Engineer: The target is a DUF6973 domain-containing protein from Bacteroidota: MNQSVEKSVLWAKKITDLHEQLAPNSCLEMQMDLHNNKIGRVIFVEHKLYQENQEIIISVLKEKIKTAGLISKPSEIENFNNEFVYLEEL

The starting nanobody, numbered sequentially along its chain, is: EVQLVESGGGVVQPGGSLRLSCAASGFSISGFELYWYRQAAGIERELIARITIEGTASYVDSVKGRFTISRDNSENTMYLQMNSLRAEDTGLYYCAAARLREFTGRVKVYWGQGTLVTVSS

Structure prediction before any mutation:
Amino acid sequence: MNQSVEKSVLWAKKITDLHEQLAPNSCLEMQMDLHNNKIGRVIFVEHKLYQENQEIIISVLKEKIKTAGLISKPSEIENFNNEFVYLEEL
Amino acid sequence: EVQLVESGGGVVQPGGSLRLSCAASGFSISGFELYWYRQAAGIERELIARITIEGTASYVDSVKGRFTISRDNSENTMYLQMNSLRAEDTGLYYCAAARLREFTGRVKVYWGQGTLVTVSS
């Protein structure tokens, strides 16, 4: 993953765009990210992944991702309280 | 051509039952998570039921105990059995199929055109 100058430029653009584009889609992406981070932390504790090497951690996460659910609005997140979620492609 | 086609909608009295079908063509549903949505007039589309690749079903509270989602991979078709129908169940019912290939936060979704369910006395 090579990202030096290009990543810096993309990050600056994202900050500016966020201030100007508070739309339902950007809210939904933020809610997905918050939710998936929470689910990731729960899985990490429940499966005691702090005791495992990276290969095992990745394998566990890949299995959990298989049960991830599609959401189209923030209110749907409560239907997936123990699962990762994802959005439809733009 | 990839298609999902819903059928089985119609007019029914409160307390009645309907069975919706969602037939897929151009792809196999066996690798897909499947969903039912509904949309009442003037309201945004809402998720009502989901069935995983392995056949695990889940429901929103408003339909639990009344609706049953199922899949038959050999017939390439998903179903929604709707019992104890109420006036608020009236709407256009859509099926959707999503396949998780790699987790990027986004997935391609195939949608049906919808089938109308009207519950009226």
């Amino acid at each position: 993953m090579n990202q030096s100058v290009e990543k810096s430029v993309l990050w600056a653009k994202k900050i500016t765009d966020l201030h100007e584009q508070l739309a339902p889609n950007s809210c939904l992406e933020m809610q997905m990210d918050l939710h998936n981070n929470k689910i990731g932390r729960v899985i990490f504790v429940e499966h005691k992944l702090y005791q495992e090497n990276q290969e095992i951690i990745i394998s566990v996460l890949k299995e959990k991702i298989k049960t991830a659910g599609l959401i189209s609005k923030p209110s749907e997140i409560e239907n997936f309280n123990n699962e990762f979620v994802y959005l439809e492609e733009l | 051509e990839v298609q999902l086609v819903e059928s089985g909608g119609g007019v029914v009295q409160p307390g009645g039952s309907l069975r919706l079908s969602c037939a897929a063509s151009g792809f196999s549903i066996s690798g897909f998570e499947l969903y039912w949505y509904r949309q009442a007039a003037g309201i945004e589309r809402e998720l009502i039921a989901r069935i995983t690749i392995e056949g695990t079903a889940s429901y929103v509270d408003s339909v639990k105990g009344r609706f049953t989602i199922s899949r038959d991979n050999s017939e390439n078709t998903m179903y929604l059995q709707m019992n104890s129908l109420r006036a608020e169940d009236t709407g256009l019912y859509y099926c959707a199929a999503a396949r998780l290939r790699e987790f990027t936060g986004r997935v391609k979704v195939y949608w049906g055109q919808g089938t109308l369910v009207t519950v009226s006395s």

Analyst: All structures and changes in binding here are computed, not measured.

Engineer: I need a binder at least as good as the start. Does the mutant with Y35P, R50K and F103V clear that bar?

Analyst: No, it is predicted to fall short. At the start, Y35 in CDR1 hydrogen-bonds to the backbone of target L70, R50 in CDR2 forms a salt bridge with target E83, and F103 in CDR3 rests against target I65, F84 and Y86. The mutant cannot be placed reliably, and no single mutation can take the blame.

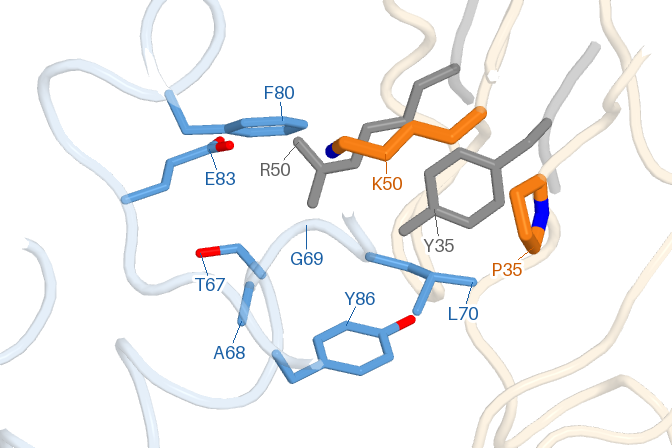
Binder R50K and Y35P, with old side chains gray and new ones orange, near target residues in blue, including L70 and E83. The close-ups each come from a single predicted structure, whose polar contacts are dashed; the text follows the consensus of the predictions, so the two can differ.

Engineer: E33Q: keep or toss?

Analyst: Keep; predicted binding improves, making this the best design so far. The CDR1 glutamate only grazes the target, whereas glutamine hydrogen-bonds to the backbone of target A68. An amide can donate a hydrogen bond where a carboxylate cannot, which may outweigh binder L47 losing its contacts with target E76.

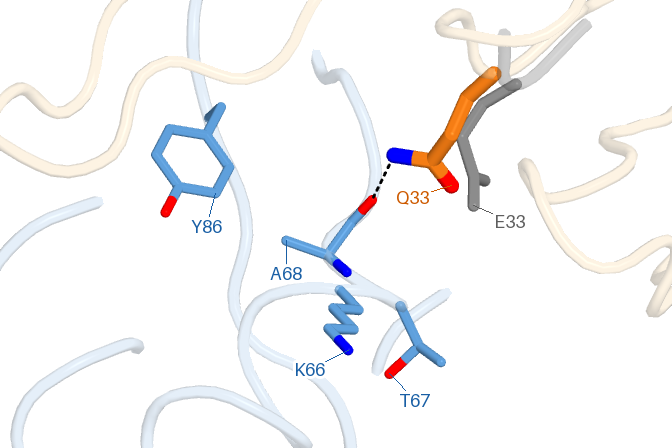
Binder E33Q beside target K66, T67, A68 and Y86.

Engineer: Is adding Y35R, R50A and T104V favourable?

Analyst: No, it is predicted to be unfavourable. The binder shifts: R35 trades target L70 for A68 and Y86, and V104 in CDR3 newly meets target N36, I65 and F84. However, A50 loses the arginine's hydrogen bonds and salt bridge, and binder Q33 loses its hydrogen bond. The new contacts apparently do not compensate.

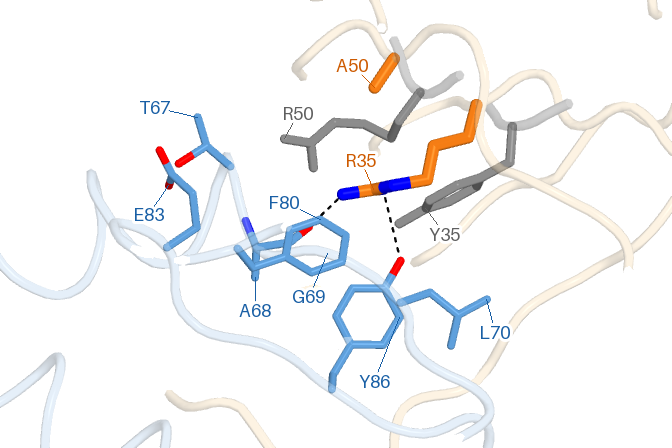
Binder Y35R and R50A near target A68, L70, E83 and Y86.

Engineer: Is A98Y harmful or helpful?

Analyst: Very harmful, the prediction suggests. This CDR3 alanine has no steady contact with the target, and the mutant has no dependable modelled position. A tyrosine ring may simply need more room than there is.

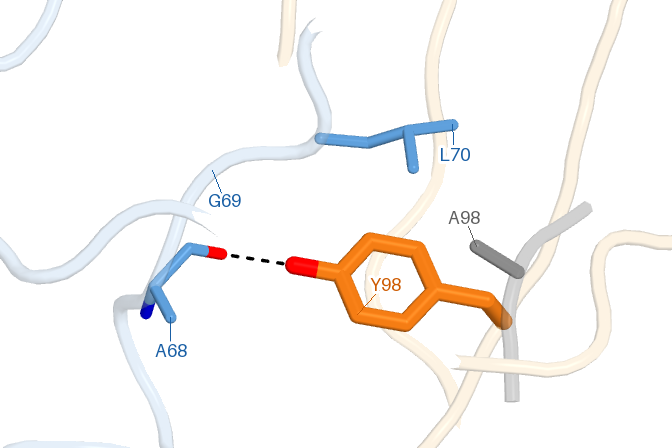
Binder A98Y beside target A68, G69 and L70.

Engineer: Does the mutant with Q33P, R50P and R106T at least match the best design so far?

Analyst: No, it is predicted to fall far short. It removes the hydrogen-bonding side chains at binder positions 33 and 50, plus a CDR3 arginine that pairs with target E29 and lies along L87, E89 and L90. Prolines could also distort the binder's backbone, but no reliable complex emerges, and the causes cannot be separated.

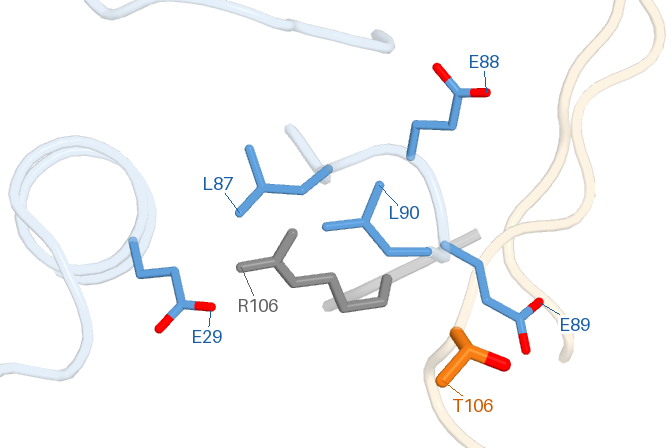
Binder R106T with target E29 and L87 through L90.

Engineer: Keep or toss Q33W?

Analyst: Toss; predicted binding worsens greatly. The amide that bonds to target A68 gives way to a bulky indole. How the mutant sits is uncertain, so crowding against the target's backbone is only an inference.

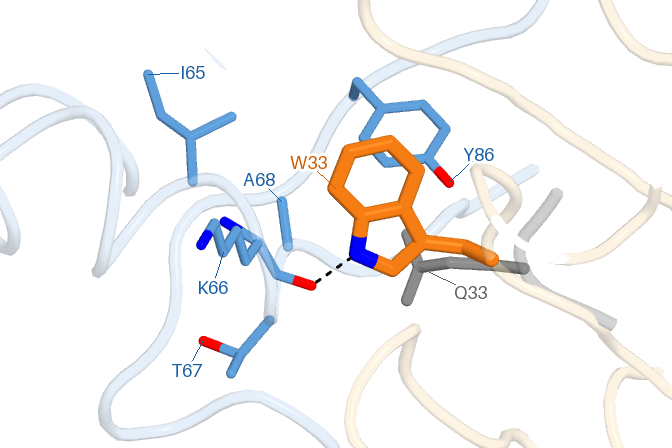
Binder Q33W near target I65 through A68 and Y86.

Engineer: Could you say whether L100F is favourable?

Analyst: It is predicted to be neutral, so leucine stays. Both side chains at this CDR3 position touch target Y86, and phenylalanine also reaches A68. Losses elsewhere may offset that, including the hydrogen bond from binder Y35 to target L70.

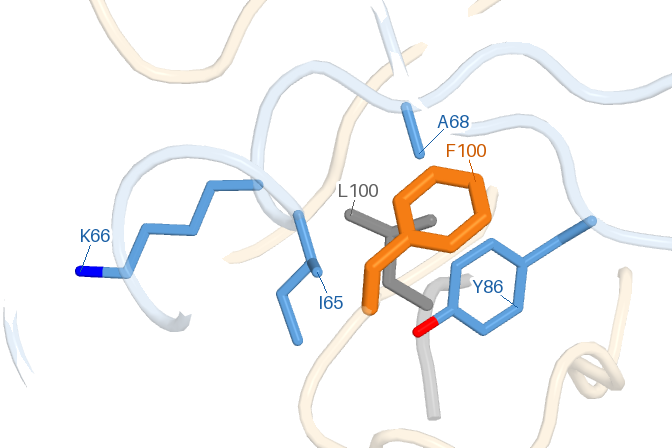
Binder L100F among target I65, K66, A68 and Y86.

Engineer: Does R50E harm or help?

Analyst: It harms predicted binding severely. The arginine hydrogen-bonds to the backbone of target T67 and A68 and pairs with E83. Glutamate cannot donate those bonds and would probably repel E83, though the mutant gives no trustworthy arrangement to inspect.

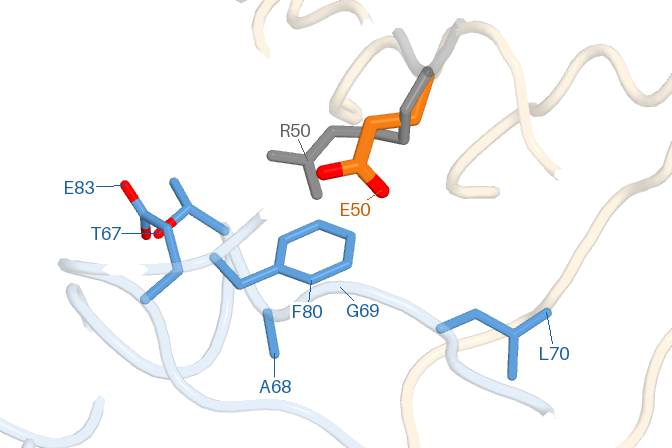
Binder R50E near target T67, A68, F80 and E83.

Engineer: Is the E54K mutant at least as good as the best design so far?

Analyst: Yes, it is predicted to roughly match it, though it is not carried forward. Neither side chain at this CDR2 position holds a steady contact with the target, which may be why reversing the charge matters so little.

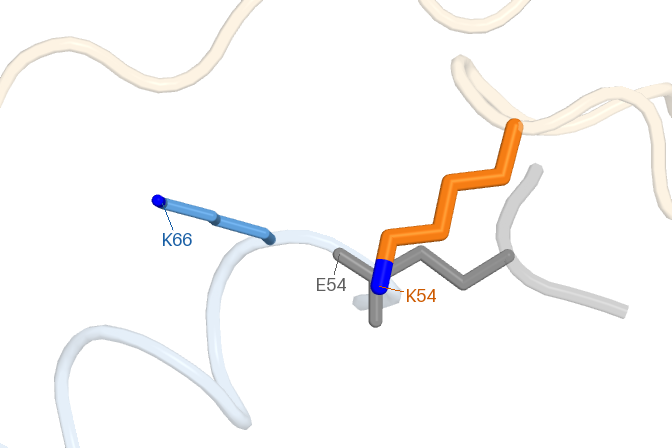
Binder E54K with target K66.

Engineer: V109K: keep or toss?

Analyst: Toss; computed binding is far worse. The CDR3 valine nestles against target L70 and E88, while the mutant cannot be positioned with confidence. Lysine might seem a partner for E88, but a long, charged side chain probably suits the packing against L70 poorly.

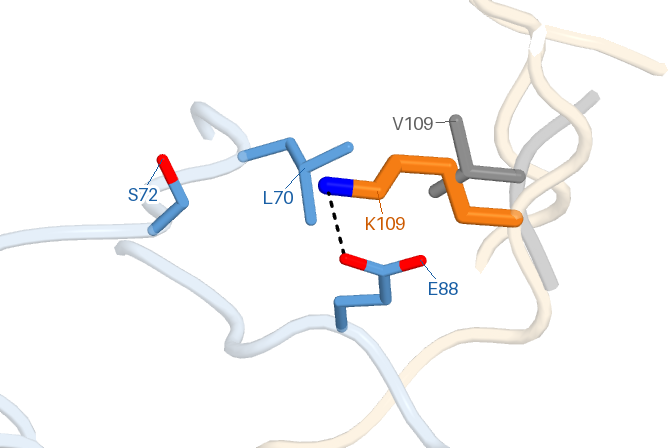
Binder V109K near target L70, S72 and E88.

Engineer: Is V107A a favourable mutation?

Analyst: Yes, it is predicted to be favourable, and it joins E33Q in the best design so far. Like valine, alanine at this CDR3 position touches target Y86 and makes backbone hydrogen bonds with L87 and E89. Elsewhere, binder F103 gains contact with target K62, and binder R106 loses target L90. The smaller side chain may let the loop settle better, but the contacts do not clearly explain the gain.

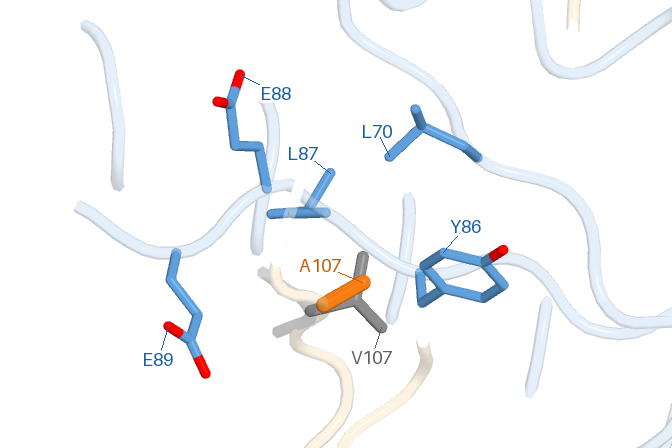
Binder V107A alongside target L70 and Y86 through E89.

Engineer: Is K108R harmful or helpful?

Analyst: Neither, by the prediction, so lysine stays. This CDR3 lysine only brushes target E89, whereas arginine lies against it and forms a salt bridge. Binder R101 meanwhile loses its packing against E89, so one contact may just replace another.

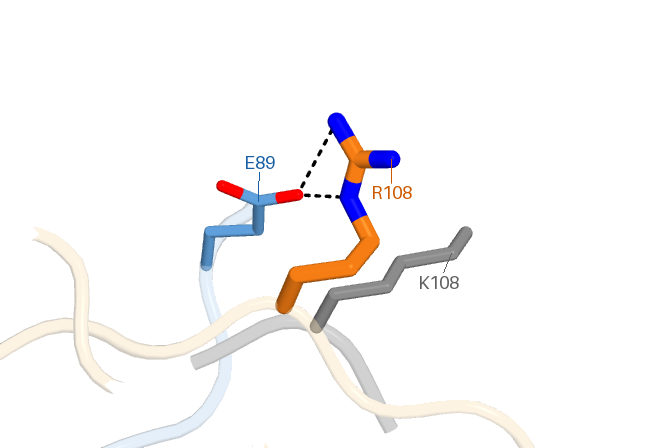
Binder K108R with target E89.

Engineer: Does A98I clear the bar set by the best design so far?

Analyst: No, its predicted binding falls short. Isoleucine presses against target L70 and Y86, which alanine hardly reaches, but binder R101 loses its salt bridge to target E89 and binder F103 changes partners. Together with A98Y, this suggests that bulk here disturbs how CDR3 fits.

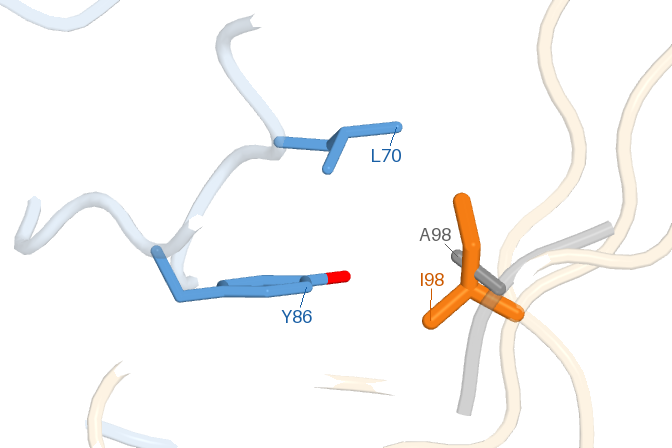
Binder A98I beside target L70 and Y86.

Engineer: L100G: keep or toss?

Analyst: Either; predicted binding is about the same, and leucine stays. Glycine gives up the packing against target I65 and only skims Y86, while binder Y35 and R50 each lose a hydrogen bond. The contacts do not explain why this costs so little.

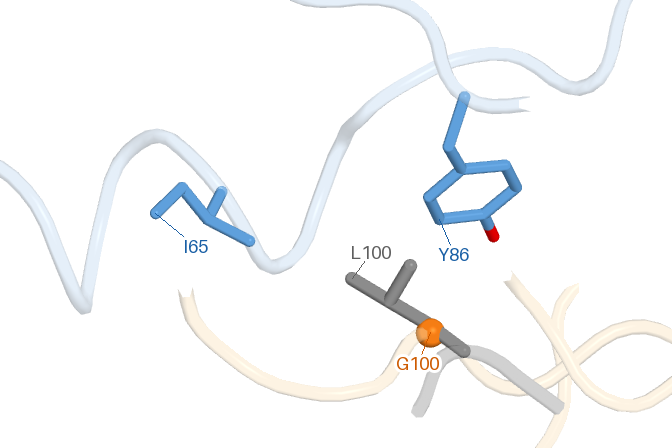
Binder L100G near target I65 and Y86.

Engineer: Would R50S be favourable?

Analyst: No, it is predicted to be strongly unfavourable. Serine merely grazes target F80, and the bonds to T67, A68 and E83 are gone. Since serine adds no opposing charge, losing arginine's reach and bonding seems damaging in itself.

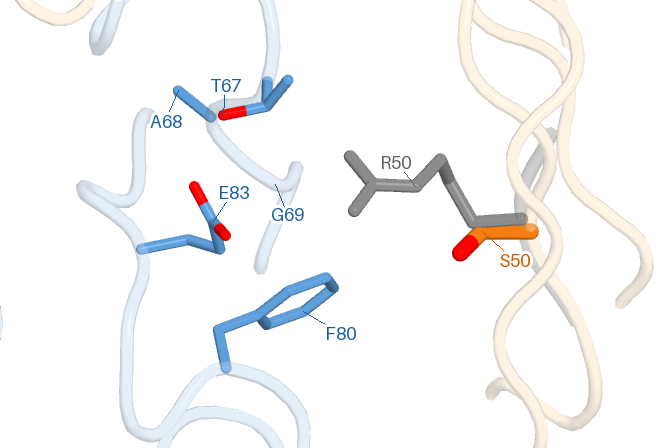
Binder R50S near target T67, A68, F80 and E83.

Engineer: Are I53V, G105T and K108R together harmful or helpful?

Analyst: Helpful, the prediction indicates, and all three are kept. In CDR3, T105 retains glycine's backbone hydrogen bond with target L87 and adds packing against M32. Position 53 in CDR2 makes no steady contact either way, and R108, like the lysine, only brushes target E89. Binder R106 regains target L90, while binder R101 loses target E89. The threonine is a plausible contributor, but no mutant isolates it.

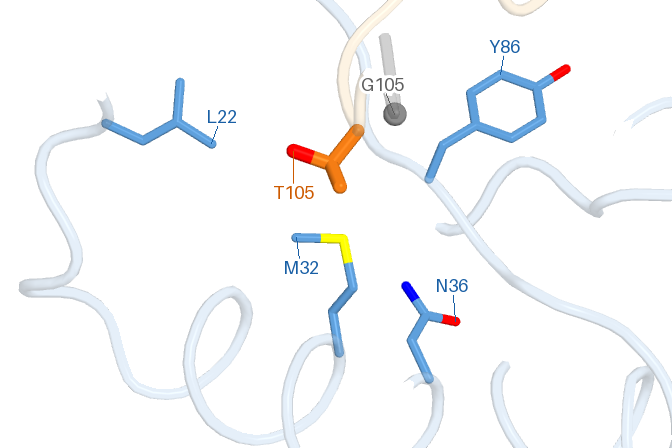
Binder G105T near target L22, M32, N36 and Y86.

Engineer: Which design is best overall?

Analyst: The one carrying E33Q, I53V, G105T, V107A and K108R. It is predicted to bind far better than the start, with moderate confidence in the modelled interface.

Its sequence is: EVQLVESGGGVVQPGGSLRLSCAASGFSISGFQLYWYRQAAGIERELIARITVEGTASYVDSVKGRFTISRDNSENTMYLQMNSLRAEDTGLYYCAAARLREFTTRARVYWGQGTLVTVSS

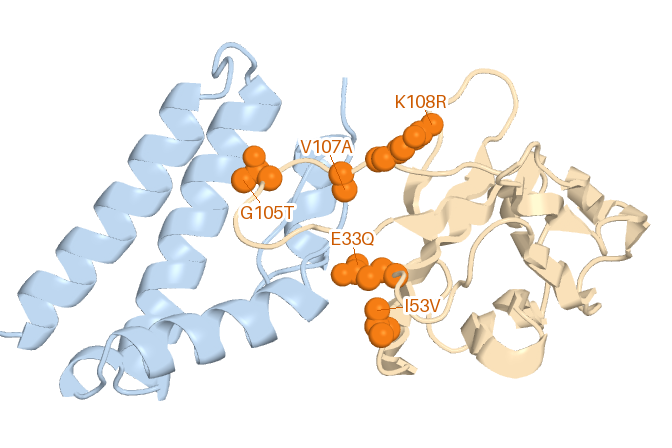
The whole final complex, with the target pale blue, the binder pale orange and side chains that differ from the start as orange spheres.

Engineer: What does this target want from a binder?

Analyst: The predictions favour hydrogen-bond donors facing the target's backbone from K66 to L70: glutamine at binder position 33, tyrosine at 35 and especially arginine at 50, which also pairs with target E83. Y35 is only ever changed alongside other residues, so its own worth is less certain.

In CDR3, they favour backbone pairing from positions 105 and 107 to target L87 and E89, alanine at 98 and 107, and a compact hydrophobic valine at 109. The modelled interface also sets binder F103 against target I58, K62 and I65, binder T105 against target M32, and binder R106 against target E29, though none is tested alone.

Binder positions 54, 100 and 108 tolerate the mutations tried. The predictions argue against replacing R50, adding bulk at 98, or placing tryptophan at 33 or lysine at 109.